Client: An arginine juts from a loop of my target, a TonB-dependent receptor plug domain-containing protein from Sphingobacterium.

The target: MMVRVSGIVTDAQTGKPLPEVEYVIVNSRNGNIPYLTDSIGKFEFYEIRSGFIGTSKRVKLNFQKDHFQKQTVILKAGDHHVVVKLKREDTSL

The starting 92-residue minibinder: NKEEAKEAINKYVEETKIVLRGLLKLAKRNKDPKKQGKYIYKSIAKNAKEDLLEYYEYYSKKGLLTKKEYEKIVKDLMKSLKKIFNEYFGNQ

Predicted complex (target, then binder):
Amino acid sequence: MMVRVSGIVTDAQTGKPLPEVEYVIVNSRNGNIPYLTDSIGKFEFYEIRSGFIGTSKRVKLNFQKDHFQKQTVILKAGDHHVVVKLKREDTSL
Amino acid sequence: NKEEAKEAINKYVEETKIVLRGLLKLAKRNKDPKKQGKYIYKSIAKNAKEDLLEYYEYYSKKGLLTKKEYEKIVKDLMKSLKKIFNEYFGNQ
């Protein structure tokens, strides 16, 4: 069964898309490979979870970018156009 | 039945090729794209062998898949996955 998810990452404060956000699929069969959002903040992931019926359809993603708080989201297979909003780290004083 | 078994396996095979292409495209944006792409390819190939063995064990007990058919499916898929990897990272 193929698991598919996609969406965009935005700055929670400005609403602007965030390119080059590192994301890792924590529960991947292929290990913790880091990927990057593209120039419009898009992320996507594909995986075959099993050759047999009844496997998990959940995708756990960790998002990370310098000066932003790390965020973990759990998506379901077929979740498309998801918006992930990263909050900036508090750098004021 | 046998037609349903063949359709399930063919769907798995086609989806595996789609996944490899999608992940290799993503790997091109990363640091050391060829190293990551090779790791992805090897992991997918290993997982596909394991998954196809599960299909074979399930369907062969029901008389729906012969050992010869299984061996050809595995061989053809491994060849296709190698071809896909080389399309992204071969001779560059």
């Amino acid at each position: 069964m193929m698991v598919r998810v996609s969406g965009i990452v935005t700055d929670a404060q400005t609403g602007k898309p965030l390119p080059e956000v590192e994301y890792v699929i924590v529960n991947s069969r292929n290990g913790n490979i880091p990927y990057l959002t593209d120039s419009i903040g898009k992320f996507e992931f594909y995986e075959i979870r099993s050759g047999f019926i009844g496997t998990s359809k959940r995708v756990k993603l960790n998002f990370q970018k310098d000066h932003f708080q790390k965020q973990t989201v759990i998506l379901k297979a077929g979740d498309h156009h998801v918006v992930v909003k990263l909050k900036r780290e508090d750098t004021s004083l | 039945n046998k037609e349903e078994a063949k359709e399930a396996i063919n769907k798995y095979v086609e989806e595996t090729k789609i996944v490899l292409r999608g992940l290799l495209k993503l790997a091109k944006r990363n640091k050391d794209p060829k190293k990551q792409g090779k790791y992805i390819y090897k992991s997918i190939a290993k997982n596909a062998k394991e998954d196809l063995l599960e299909y074979y064990e399930y369907y062969s007990k029901k008389g729906l898949l012969t050992k010869k058919e299984y061996e050809k499916i595995v061989k053809d898929l491994m060849k296709s996955l190698k071809k896909i990897f080389n399309e992204y990272f071969g001779n560059q």

Consultant: That is target Arg29, which forms a salt bridge with binder Asp51. All structures and outcomes here are computed, not measured. Each step edits the parent, the best binder so far.

Client: The binder's own Arg29, in helix 1, hydrogen-bonds to target Leu36's backbone. How does Arg29Asn + Asp51Glu change predicted affinity?

Consultant: It falls. Glu51 keeps the salt bridge, but Asn29 loses the backbone bond, probably for lack of reach.

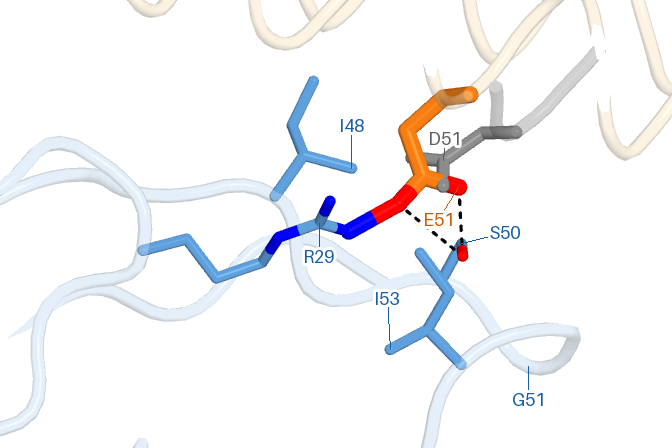
Asp51Glu near target Arg29 and Ser50, with the old side chain gray, the new orange and target residues blue. Here and below, any dashes link polar atoms that lie close in one sampled model; a bond that most other predictions lack is treated as absent in the text.

Client: In helix 2, Gln36 grazes target Ile33 and Pro34, and Glu54 grazes target Ser50 and Phe52. Would Gln36Phe + Glu54Arg be an upgrade?

Consultant: No, a large predicted downgrade. No reliable pose emerges, so contacts cannot explain it.

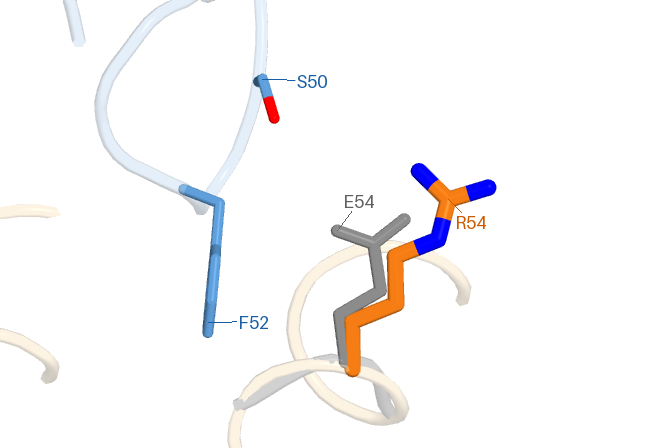
Glu54Arg, overlaid on the parent's pose, near target Ser50 and Phe52.

Client: Also in helix 2, Tyr39 rests on target Ile33, and Ser43 hydrogen-bonds to target Asn30. Should Tyr39Met + Ser43Asp improve things?

Consultant: Expect no meaningful change. Both still touch their partners, and the lost hydrogen bond seems dispensable.

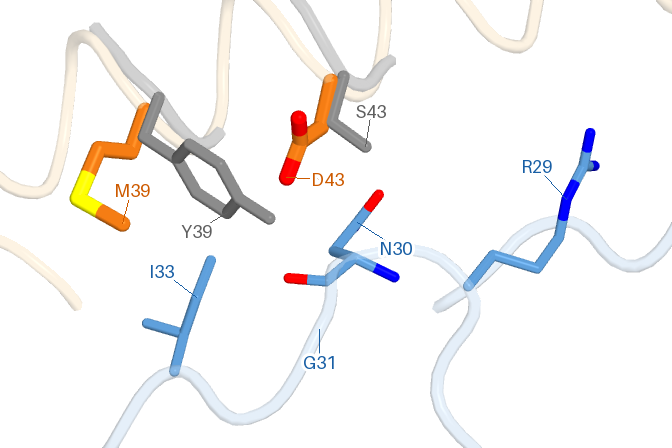
Tyr39Met + Ser43Asp near target Asn30 and Ile33.

Client: At those same contacts, is the binder improved by Tyr39His + Ser43Glu?

Consultant: It appears not; the prediction hardly moves. Both again keep their partners, suggesting tolerant positions.

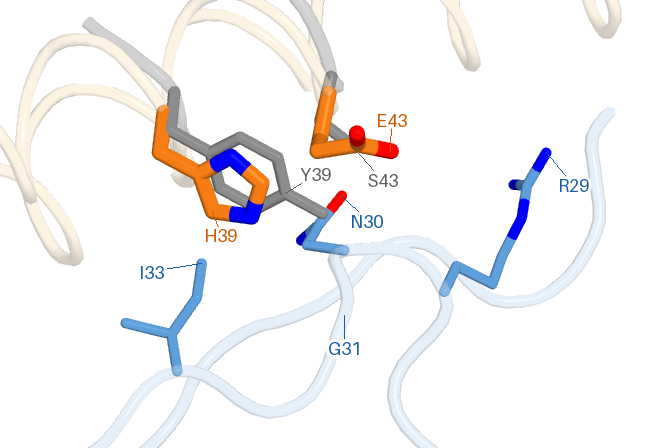
Tyr39His + Ser43Glu near target Asn30 and Ile33.

Client: In helix 1, Tyr12 contacts target Ile48, and Leu26 contacts target Tyr35 and Glu44. Is Tyr12Gln + Leu26Phe an upgrade or a downgrade?

Consultant: A steep predicted downgrade, with no dependable pose. Glutamine may cover isoleucine poorly, or phenylalanine may crowd the strands.

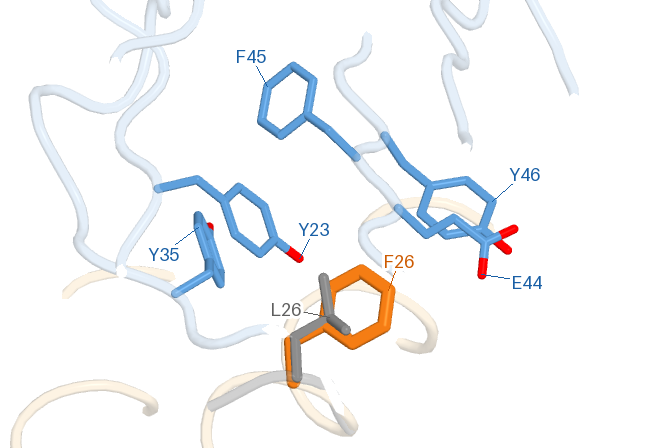
Leu26Phe near target Tyr35, Glu44 and Tyr46.

Client: Nearby, Leu23 sits against target Phe45 and Tyr46, while Glu54 skims target Phe52. Does Leu23Phe + Glu54Ile hold more tightly?

Consultant: Seemingly not; its modelled grip loosens sharply and the pose is uncertain. The ring may be too bulky, though either edit could be responsible.

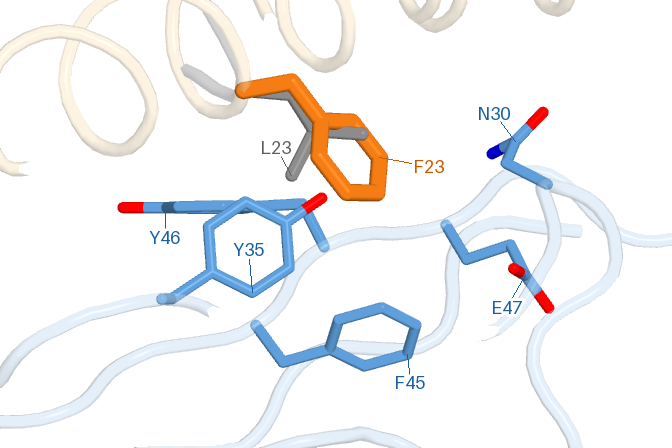
Leu23Phe near target Tyr35, Phe45 and Tyr46.

Client: Leu26 lies on target Tyr35, and Asp51 pairs with target Arg29. Describe the predicted effect of Leu26Asp + Asp51Asn.

Consultant: Predicted affinity plunges, leaving no trustworthy pose. Plausibly, acid beside target Glu44 and a neutralized salt bridge both cost something.

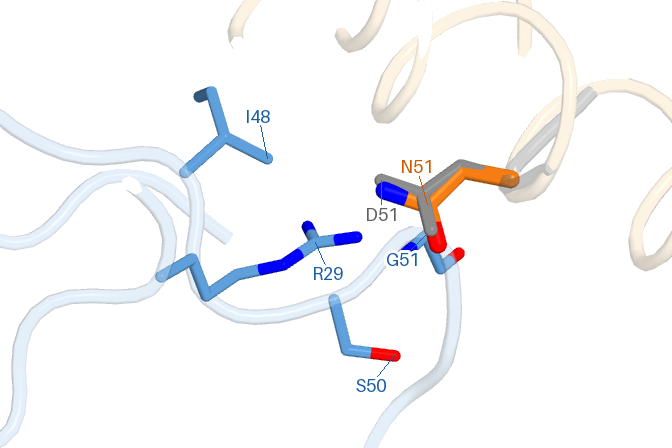
Asp51Asn, overlaid on the parent's pose, near target Arg29.

Client: Thr16, in helix 1, brushes target Ile48, and Gln36 brushes target Ile33 and Pro34. Suppose we swap in Thr16Ala + Gln36His. An upgrade?

Consultant: Yes, a predicted upgrade, and the new parent. Ala16 remains peripheral, while His36 settles against Ile33 and Pro34. A flat ring may suit that nonpolar loop, but neither edit is tested alone.

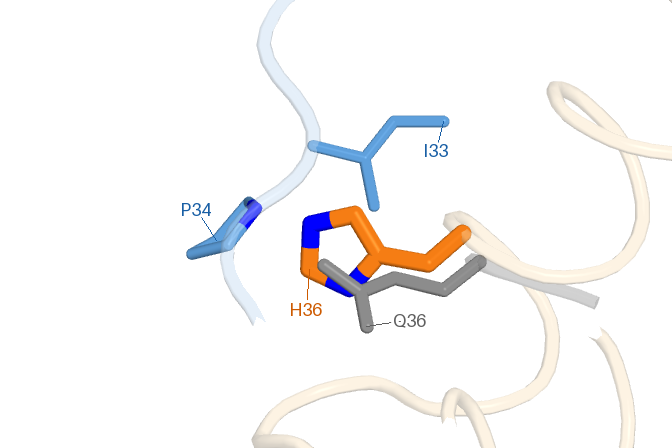
Gln36His near target Ile33 and Pro34.

Client: His36 now covers that loop, and Tyr58, in helix 2, meets target Phe52. Should His36Gln + Tyr58Leu help?

Consultant: Expect little change. Leu58 still reaches Phe52, and Gln36 retreats to a glancing touch, casting doubt on histidine as the source of the previous gain.

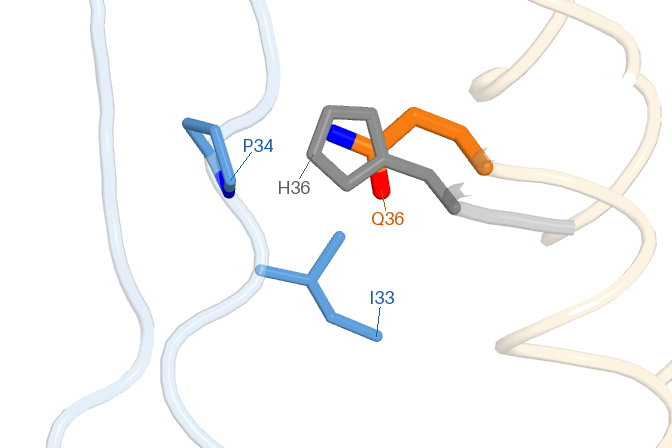
His36Gln near target Ile33 and Pro34.

Client: Tyr39 touches target Ile33, and Asn47, in helix 2, hydrogen-bonds to target Arg29's backbone. Is Tyr39Arg + Asn47Pro an improvement?

Consultant: Apparently not; predicted binding stays level. Arg39 bonds to target Gly31's backbone, while Pro47 loses its bond but stays against Arg29. Those changes may cancel.

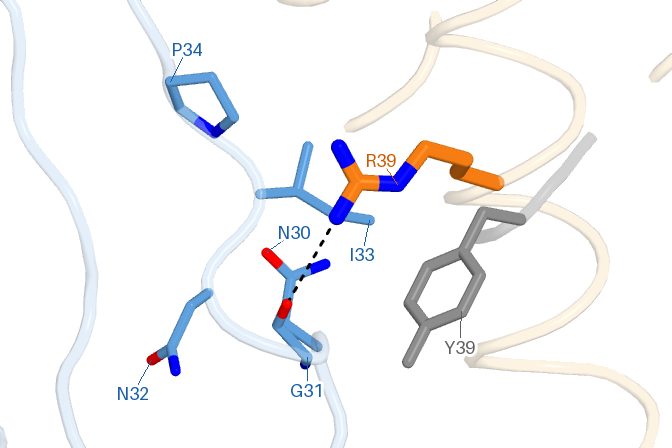
Tyr39Arg near target Gly31 and Ile33.

Client: Asn47 still has that bond, and Tyr70, in helix 3, has no steady target contact. Is Asn47Val + Tyr70Gln up or down?

Consultant: A predicted upgrade, and both carry forward. Val47 leans on target Arg29, perhaps suiting its hydrocarbon stem, and Leu23 gains target Asn30. Gln70 stays off the interface but could contribute indirectly.

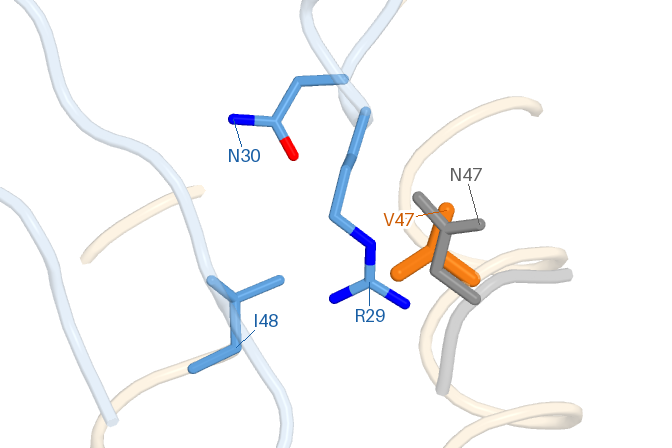
Asn47Val near target Arg29 and Asn30.

Client: Val19, in helix 1, nestles among target Met2, Tyr46, Glu47 and Ile48; His36 touches target Ile33. Does Val19Met + His36Arg grip harder?

Consultant: Seemingly not; predicted binding is far weaker, with no convincing pose. Methionine may overfill valine's niche, although arginine could also be at fault.

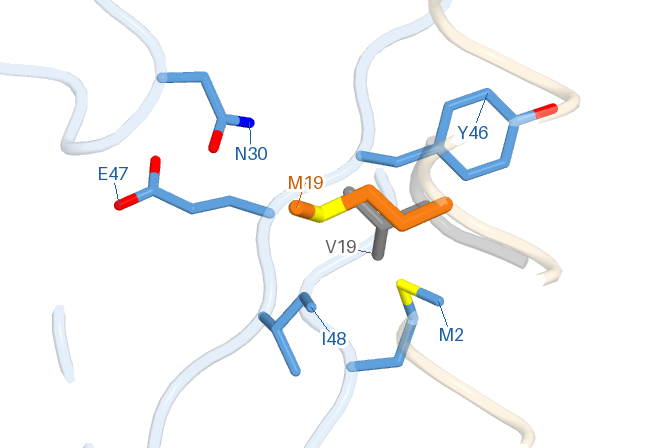
Val19Met near target Met2, Tyr46, Glu47 and Ile48.

Client: Tyr39 spans target Gly31 and Ile33, and Ile44, in helix 2, touches target Asn30. What does Tyr39Gln + Ile44Gln do?

Consultant: Predicted affinity drops. Gln39 keeps only Ile33, and Gln44 hydrogen-bonds to Asn30. Further away, binder Glu15 loses its backbone bonds to target Met1 and Met2, which may outweigh that gain.

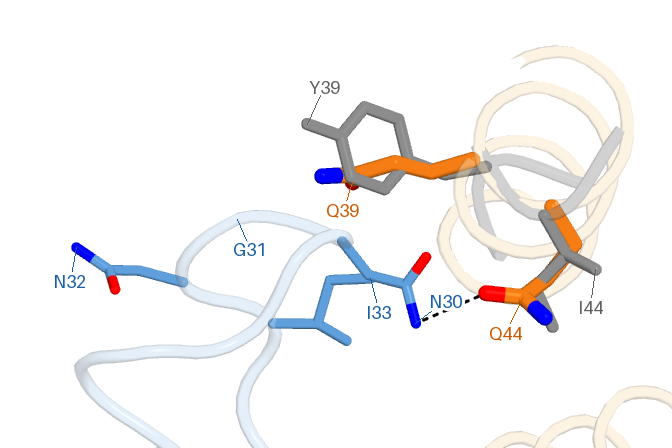
Tyr39Gln + Ile44Gln near target Asn30, Gly31 and Ile33.

Client: Ile18, in helix 1, contacts target Met2; Glu54 now bonds to target Ser50 and touches Phe52. Would Ile18Pro + Glu54Asp be an upgrade?

Consultant: No, a predicted downgrade. Pro18 scarcely reaches Met2 and may strain the helix; the shorter Asp54 loses Ser50.

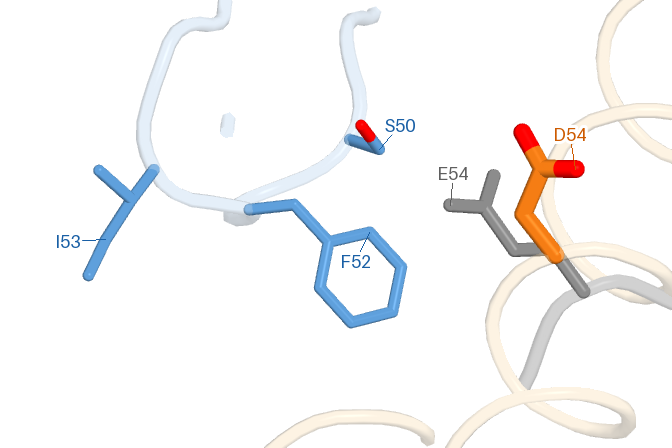
Glu54Asp near target Ser50 and Phe52.

Client: Tyr12 meets target Ile48, and Leu26 now spans target Tyr35, Glu44 and Tyr46. Should we expect improvement from Tyr12Phe + Leu26Val?

Consultant: No, expect a steep decline. Phe12 keeps Ile48, but Val26 loses Tyr46, and binder Leu23 and Ile40 lose target Tyr35. Valine may be too short, though the missing hydroxyl could also matter.

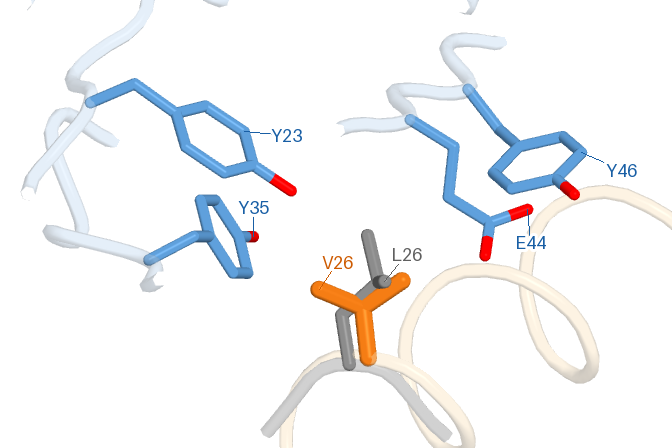
Leu26Val near target Tyr35, Glu44 and Tyr46.

Client: Tyr39 still touches target Gly31 and Ile33, and Glu54 target Ser50 and Phe52. Is the binder improved by Tyr39Gln + Glu54Lys?

Consultant: It appears so in the predictions, making this the parent. Gln39 keeps Ile33, and His36 regains target Pro34. Lys54 lies on Phe52 but loses the Ser50 bond and approaches the like-charged target Arg29, so contacts explain the gain poorly.

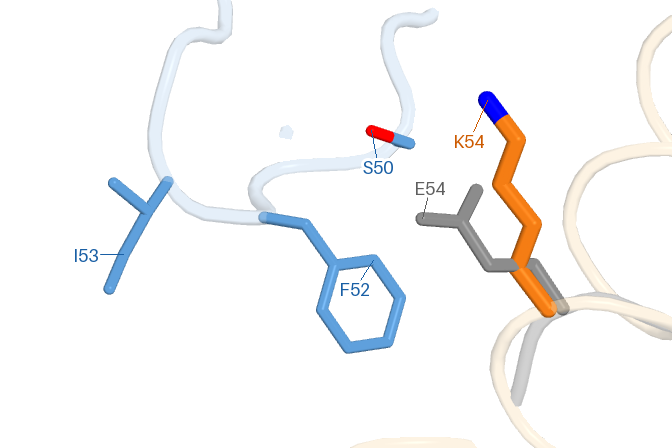
Glu54Lys near target Ser50 and Phe52.

Client: Glu15, in helix 1, bonds to the backbone of target Met1 and Met2; Asp51 pairs with target Arg29. Is Glu15Val + Asp51Ser an upgrade or a downgrade?

Consultant: A large predicted downgrade. Val15 merely touches Met2, and Ser51 loses the salt bridge. Binder Glu50 picks up target Arg29, apparently without making up for those losses.

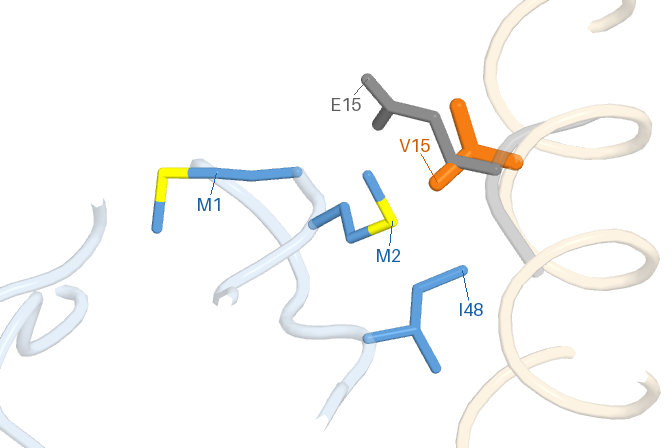
Glu15Val near target Met1 and Met2.

Client: Glu15 has those bonds, and Leu23 reaches target Asn30, Tyr35, Phe45 and Tyr46. Does Glu15Asn + Leu23Val hold tighter?

Consultant: Seemingly not; its predicted hold is much looser. Asn15 loses the backbone bonds and Val23 keeps only Tyr46. Both are probably too short.

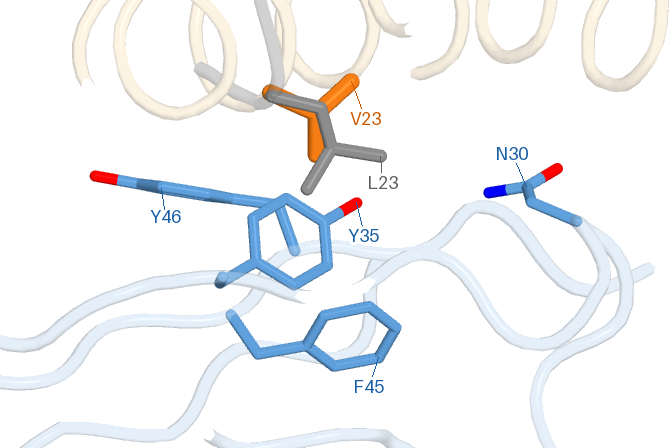
Leu23Val near target Asn30, Tyr35, Phe45 and Tyr46.

Client: Tyr55, in helix 2, bonds to target Ser50's backbone and, like Tyr58, touches target Phe52. How does Tyr55Ile + Tyr58Phe affect predicted affinity?

Consultant: It falls sharply. Both still touch Phe52, but the Ser50 bond disappears. Since Leu58 was tolerated in an earlier pair, position 55 is the likelier cause.

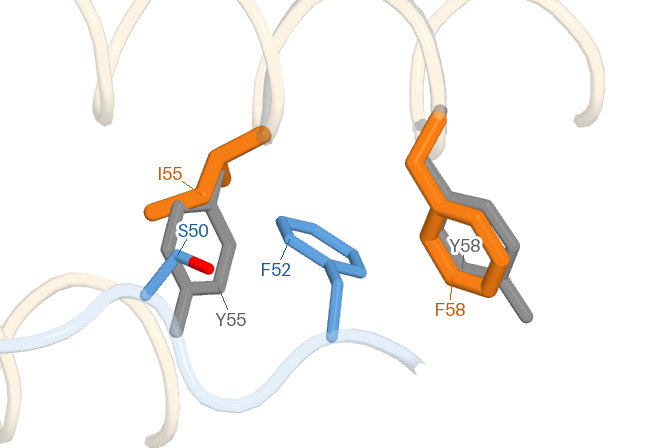
Tyr55Ile + Tyr58Phe near target Ser50 and Phe52.

Client: Which design comes out best?

Consultant: The one carrying Thr16Ala + Gln36His + Tyr39Gln + Asn47Val + Glu54Lys + Tyr70Gln. It is predicted to bind far better than the start, with a confidently modelled interface.

Its sequence: NKEEAKEAINKYVEEAKIVLRGLLKLAKRNKDPKKHGKQIYKSIAKVAKEDLLKYYEYYSKKGLLTKKEQEKIVKDLMKSLKKIFNEYFGNQ

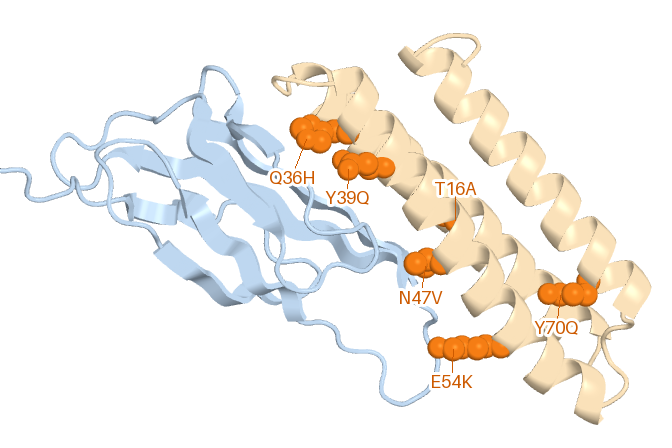
The final complex, with the target pale blue, the binder pale orange and side chains that differ from the start as orange spheres.

Client: What does this target want from a binder?

Consultant: The predictions favor medium-sized aliphatic side chains against its strands: Val19 between target Met2 and Ile48, and Leu23 and Leu26 on target Tyr35 and Tyr46. Around them, they favor Tyr12 on target Ile48 and well-placed polar partners: Glu15 for the target's amino-terminal backbone, an acid at 51 for target Arg29, and Tyr55 for target Ser50's backbone. Valine at 47 and lysine at 54 accompany predicted gains, while 39 and 43 accept varied side chains.

Because the edits come in pairs, individual credit remains an inference. Still, the predictions argue against enlarging 19, resizing 23 or 26, putting proline at 18, or removing the polar contacts at 15, 51 and 55.